User: The target is the cyclin-dependent kinases regulatory subunit from Paramecium: MEQNLDEKMYAIDQKQKDKFPLTNQISQDFEDDTHIYRIIRLGRESVRLMQEFKWEKKLLKEEEWRRLRVYQRRGWLHYAIFEKEPYVLLFKRKITKNKRS

The starting nanobody, numbered sequentially, is: QVQLVESGGGVVQPGRSLRLSCAASGFSIFLYEMGWYRQAPGKQRELVARIQPVTGRTNYADSVKGRFTISRDNSKNTMYLQMNSLKPEDTAVYYCAAKDYLDIPDQSDHWGQGTQVTVSS

Folding the sequences together gives this model.
């Protein structure tokens, strides 16, 4: 049982090499007037973890995306999912500096 | 399978308008830097307009500012270029492109086949 599961995970990992980057890839930050945004494309290990946890259709809390080995400062919100690209995570955070008018 | 398909090119007189469309499949245009590029005979391909991923902020080549408008409809996964006040110097093959905001070899850029725009008297 345990060996068969490990073999299945290895086979899935080998077939995913051509689809996913080796490591998590973080975009530059993009801003509008109210938020800063970034895009994180999950690498092969994080994809494997997301598949193991079955989180492809779930908005993740901070502790959850950290379990996917996404390493970034506190305050980022996972705010959207694209069903055709579930392994691309969309993050935003509010611009905290006060600006009058 | 990633695909970009341009349409809307043609032959028009100076001062007229055209609207180009770029239908995308296999990825979400919201996540990519989408852009229009053009190449006239004997010239290098040049940027015309682009839309920043996520935010939708736009940039234009100086030669088209005030005349061309890039836009996208994320629900239709389609990008547009509205070209007003066309001039003979706008004659070129126009390409849509999706450029990866990340440095990933062999998966960073996707290009359409091109659509001809000819502006002549």
């Amino acid at each position: 049982m345990e060996q068969n599961l490990d073999e299945k995970m290895y086979a899935i990992d080998q077939k995913q090499k051509d689809k996913f980057p080796l490591t998590n890839q973080i975009s530059q930050d993009f801003e509008d007037d109210t938020h800063i945004y970034r895009i994180i494309r999950l690498g092969r290990e994080s994809v494997r973890l997301m598949q193991e946890f079955k989180w492809e259709k779930k908005l993740l809390k901070e502790e959850e995306w950290r379990r996917l080995r996404v390493y970034q400062r506190r305050g980022w919100l996972h705010y959207a999912i694209f069903e055709k690209e579930p392994y691309v995570l969309l993050f935003k955070r509010k611009i905290t500096k006060n600006k009058r008018s | 399978q990633v695909q970009l398909v341009e349409s809307g090119g043609g032959v028009v007189q100076p001062g007229r308008s055209l609207r180009l469309s770029c239908a995308a499949s296999g990825f979400s245009i919201f996540l990519y830097e989408m852009g229009w590029y053009r190449q006239a005979p004997g010239k290098q391909r040049e940027l015309v307009a682009r839309i920043q991923p996520v935010t939708g902020r736009t940039n234009y080549a100086d030669s088209v500012k005030g005349r061309f408008t890039i836009s996208r409809d994320n629900s239709k996964n389609t990008m547009y270029l509205q070209m007003n006040s066309l001039k003979p110097e706008d004659t070129a093959v126009y390409y849509c492109a999706a450029k990866d905001y990340l440095d990933i070899p062999d998966q960073s850029d996707h290009w359409g086949q091109g659509t001809q725009v000819t502006v002549s008297s």

Advisor: Every structure and binding outcome here is computed rather than measured.

User: In CDR2, the binder's Q52 and P53 both rest on target F30. If the Q52→R, P53→W variant were made, would it lose grip?

Advisor: Yes, its predicted grip would loosen greatly. No reliable bound arrangement emerges. The larger side chains may crowd target F30, but neither can be blamed alone.

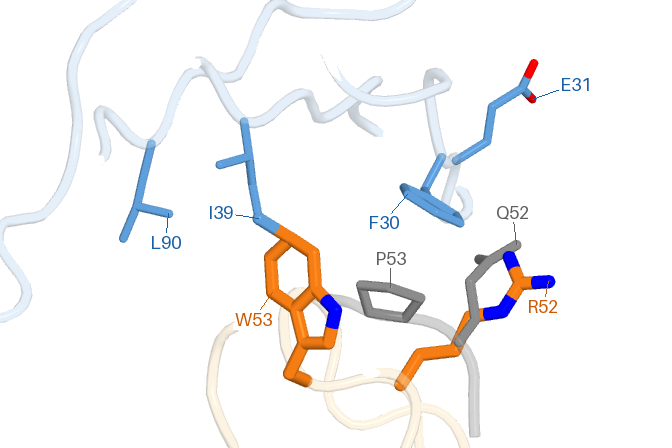
Q52→R and P53→W near target F30, E31, I39 and L90, with old side chains gray, new ones orange and target residues blue. In every panel, a dashed line is a polar contact in that particular model; the text counts only contacts that most of the models share.

User: The binder's own F30, in CDR1, lies against target F82. Does F30→M push affinity up or down?

Advisor: Far up, in the prediction, and this variant becomes the parent. Methionine only grazes target F82 and L90. Binder Y32 gains a hydrogen bond to target E85 and binder V54 meets target L90, while binder R57 loses its salt bridge to target D33. The flexible side chain may let neighbours settle differently.

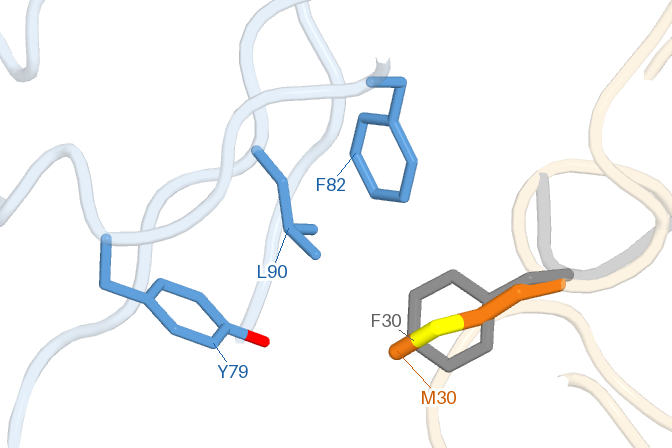
F30→M beside target Y79, F82 and L90.

User: Binder F27 brushes target E85, and binder D103 brushes target Q25. Will the target be bound less tightly after F27→H and D103→N?

Advisor: Yes, less tightly, as modelled. Histidine touches and hydrogen-bonds to target E85, and asparagine still skims target Q25. Binder Y32 loses its bond to that glutamate, which may outweigh gains elsewhere.

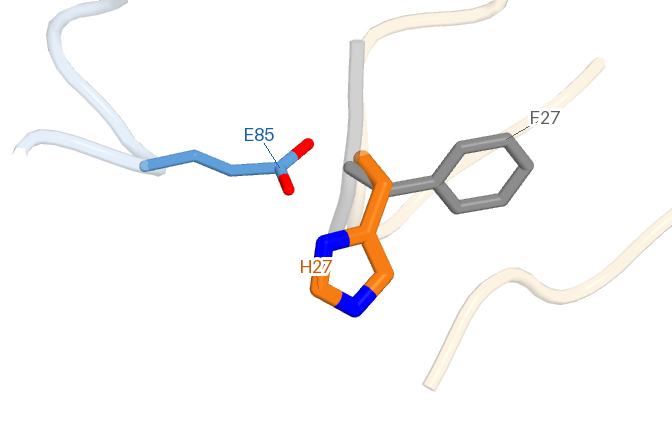
F27→H beside target E85.

User: In CDR3, binder L102 nestles against target Q25, I26, S27 and R41. Does L102→Q, with F27→N beside target E85, help or hurt?

Advisor: It hurts predicted binding. Asparagine bonds to target E85 while binder Y32 again lets go, and glutamine keeps only target R41. Losing leucine's broad packing plausibly contributes.

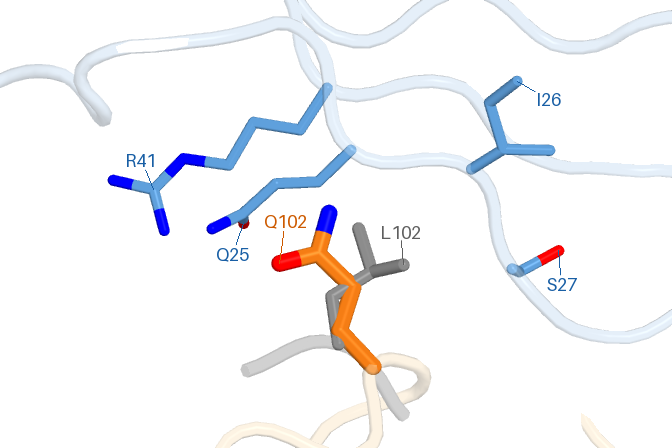
L102→Q beside target Q25, I26, S27 and R41.

User: Binder S28 touches target F82, and its backbone hydrogen-bonds to target E85. Hypothetically, would S28→W make binding worse or better?

Advisor: Worse, by prediction. Tryptophan keeps both contacts and adds packing against target K84, so the contacts do not explain the decline.

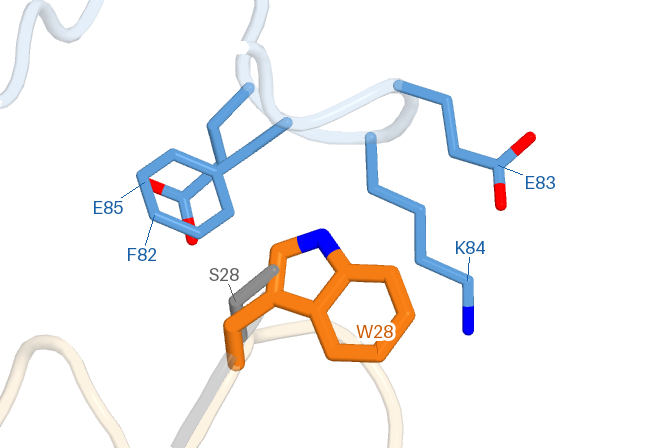
S28→W beside target F82, E83, K84 and E85.

User: Binder R57 hydrogen-bonds to the backbone of target E31. Would an R57→G variant lose grip?

Advisor: Yes, its computed grip would loosen sharply, leaving no dependable placement on the target. Glycine removes the bonding side chain and adds flexibility, which probably unsettles CDR2.

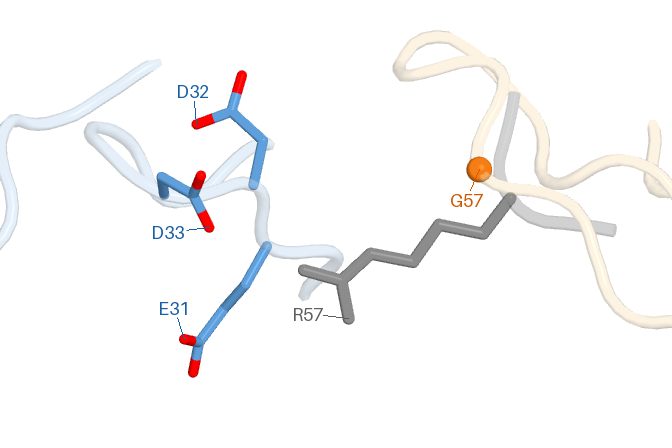
R57→G near target E31, D32 and D33.

User: Take binder S28, on target F82, and binder L102, on target Q25, I26, S27 and R41. Do S28→G and L102→R push affinity up or down?

Advisor: Predicted affinity goes far down. Glycine keeps the backbone bond to target E85 but loses F82. Arginine touches and hydrogen-bonds to target Q25, yet brings positive charge close to target R41. Repulsion and lost packing may both contribute.

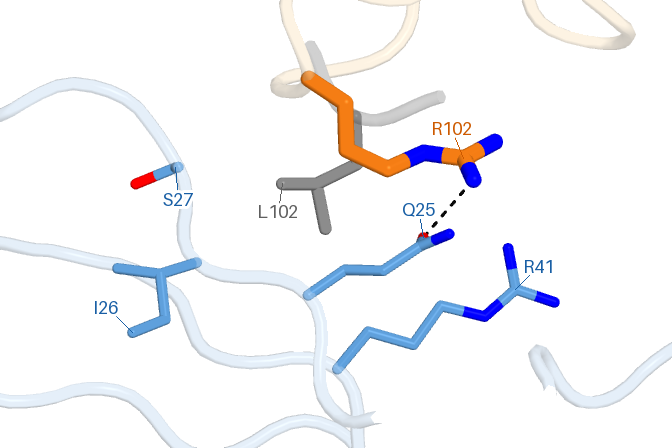
L102→R beside target Q25, I26, S27 and R41.

User: Binder D100 forms a salt bridge with target R41. Will the target be held less tightly after D100→E?

Advisor: No, about equally tightly in the prediction, so the parent stays. Glutamate keeps the bridge, suggesting that either length of acid can reach.

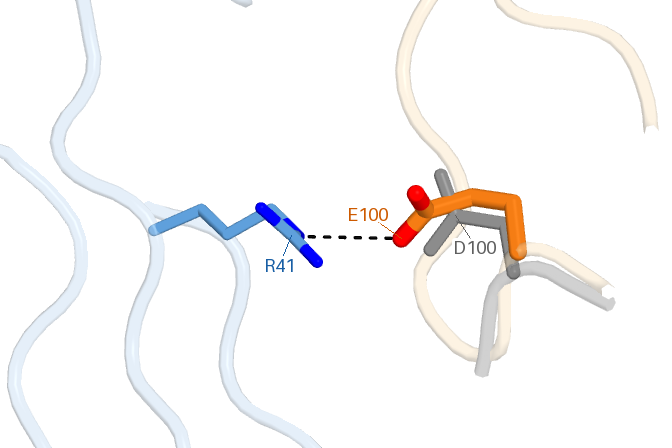
D100→E beside target R41.

User: Binder S28 contacts target F82 and E85, and binder Y101 leans on target I39. Does S28→Y with Y101→P help or hurt?

Advisor: It helps predicted binding, and both enter the parent. Tyrosine keeps the backbone bond to target E85, lies against target F82, K84 and E85, and hydrogen-bonds to the backbone of target E83 and K84. Proline meets target F30, and binder Y32 loses its bond to target E85. The added bonds or a stiffer CDR3 could explain the gain.

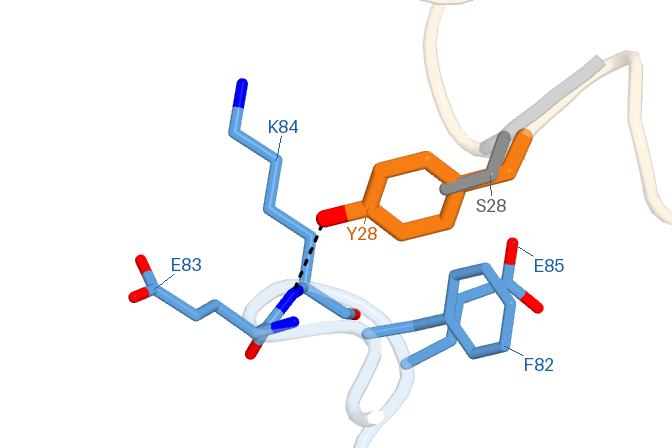
S28→Y beside target F82, E83, K84 and E85.

User: Binder L31 sits among target I39, F82 and V88, while binder R57 bonds to target E31's backbone. Would L31→W with R57→K make binding worse or better?

Advisor: Much worse, as computed, with no trustworthy bound structure. Tryptophan may be too bulky here, or lysine may fail to reproduce arginine's hydrogen bonding.

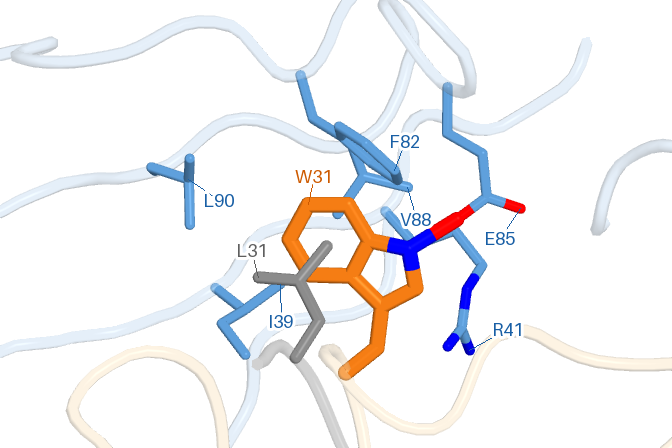
L31→W near target I39, R41, F82, E85, V88 and L90.

User: Binder Q52 still rests on target F30. If Q52→R were made alone, would the variant lose grip?

Advisor: Yes, its modelled grip would loosen. Arginine finds no lasting target contact, suggesting that a long, charged side chain suits this aromatic surface less than glutamine does.

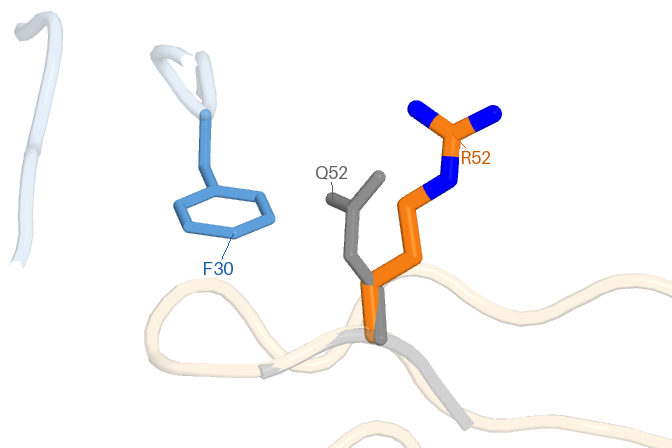
Q52→R near target F30.

User: Binder T55 presses against target F30, E31 and Y37. Does T55→S move affinity up or down?

Advisor: Neither direction, it seems from the prediction, and the parent keeps threonine. Serine only skims those residues and target D32, so threonine's methyl group apparently adds little.

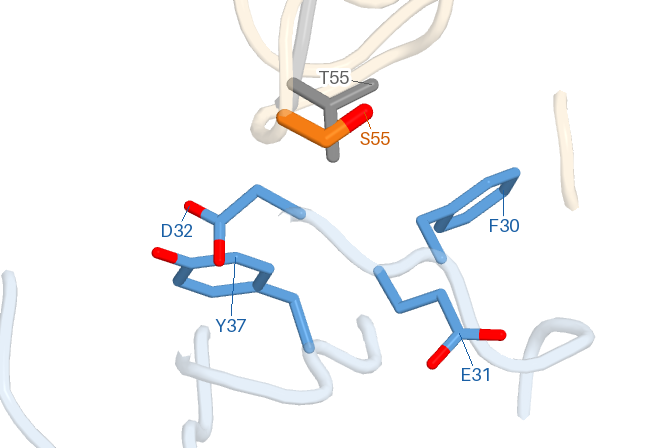
T55→S beside target F30, E31, D32 and Y37.

User: Binder M30 grazes target F82 and L90, and binder D109 has no consistent target contact. Will the target be bound less tightly after M30→Y and D109→P?

Advisor: No, more tightly by prediction, and both carry forward. Tyrosine settles against target F82 and L90 and hydrogen-bonds to target Y79, while proline stays out of regular contact. Binder L31 also reaches target L90, though a few other contacts go. Tyrosine's ring and hydroxyl offer a likely explanation, but proline could act through loop shape.

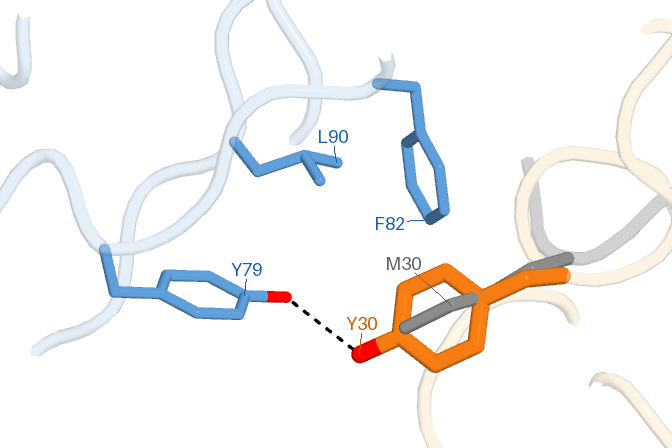
M30→Y beside target Y79, F82 and L90.

User: Binder Y30 now holds target Y79, F82 and L90, and binder L31 touches target F82, V88 and L90. Does Y30→D with L31→F help or hurt?

Advisor: It hurts predicted binding badly. Aspartate keeps only target F82, while phenylalanine meets target I39, F82 and L90. Binder Y28 also loses its bond to target K84's backbone. Lost hydrogen bonds and a charge beside a hydrophobic patch are plausible causes, though phenylalanine may share the blame.

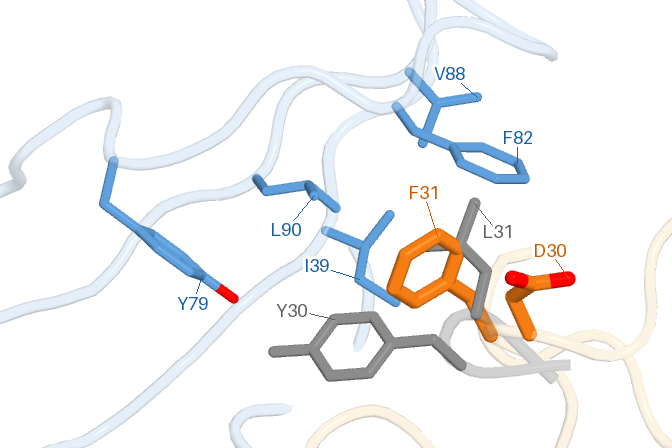
Y30→D and L31→F beside target I39, Y79, F82, V88 and L90.

User: Binder F27 skims target E85, and binder L102 contacts target Q25, I26, S27, I39 and R41. Would F27→R with L102→I make binding worse or better?

Advisor: Worse, as modelled. Arginine gains a salt bridge to target E85, but isoleucine loses target I39. Binder Y30 loses its bond to target Y79, and binder L31 leaves target L90. These losses may outweigh the new charge pair.

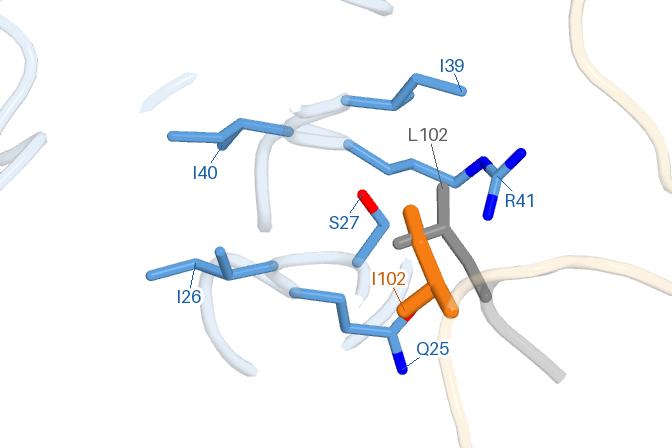
L102→I beside target Q25, I26, S27, I39, I40 and R41.

User: Binder L31 lies against target F82, V88 and L90. If the L31→Y variant were made, would it lose grip?

Advisor: No, its predicted grip would tighten, making it the parent. Tyrosine fits against target I39, F82, E85 and V88 and hydrogen-bonds to E85. Its ring probably suits the hydrophobic patch while its hydroxyl reaches the acidic rim.

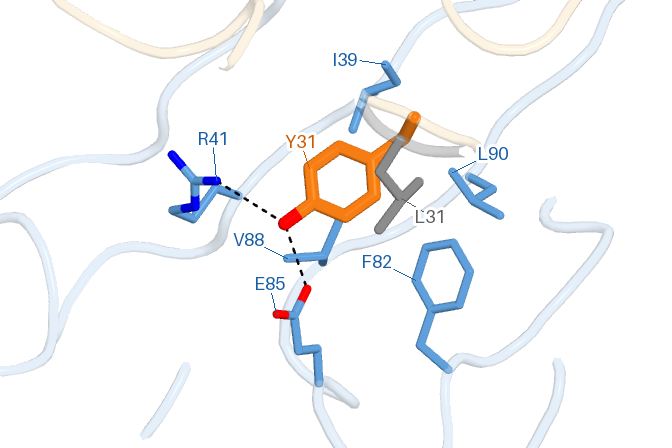
L31→Y beside target I39, R41, F82, E85, V88 and L90.

User: Which design is best overall?

Advisor: The one carrying S28→Y, F30→Y (by way of methionine), L31→Y, Y101→P and D109→P. Its interface is confidently modelled, and it is predicted to bind far better than the start.

Its sequence is: QVQLVESGGGVVQPGRSLRLSCAASGFYIYYYEMGWYRQAPGKQRELVARIQPVTGRTNYADSVKGRFTISRDNSKNTMYLQMNSLKPEDTAVYYCAAKDPLDIPDQSPHWGQGTQVTVSS

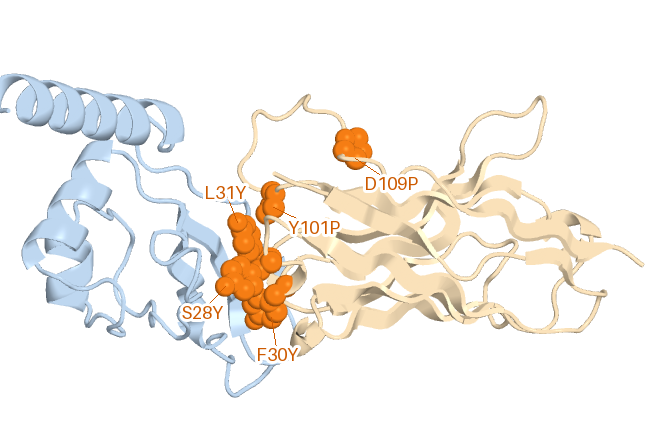
The final complex, with the target pale blue, the binder pale orange and side chains that differ from the start as orange spheres.

User: What does this target want from a binder?

Advisor: The predictions favor tyrosines at binder positions 28, 30 and 31, which surround target F82 and hydrogen-bond to the target's K84 backbone, Y79 and E85, respectively. Only the gain at 31 is isolated. In CDR2, they favor keeping Q52 and P53 against target F30, and R57 at target E31 and D33, while position 55 accepts threonine or serine. In CDR3, they favor an acid at 100 facing target R41, with leucine at 102 packing alongside.

They disfavor tryptophan at binder position 28, arginine at 52 and glycine at 57. Paired replacements also caution, less conclusively, against polar residues at 27, aspartate at 30, tryptophan at 31 or 53, and positive charge at 102. An added contact does not by itself mean better predicted binding.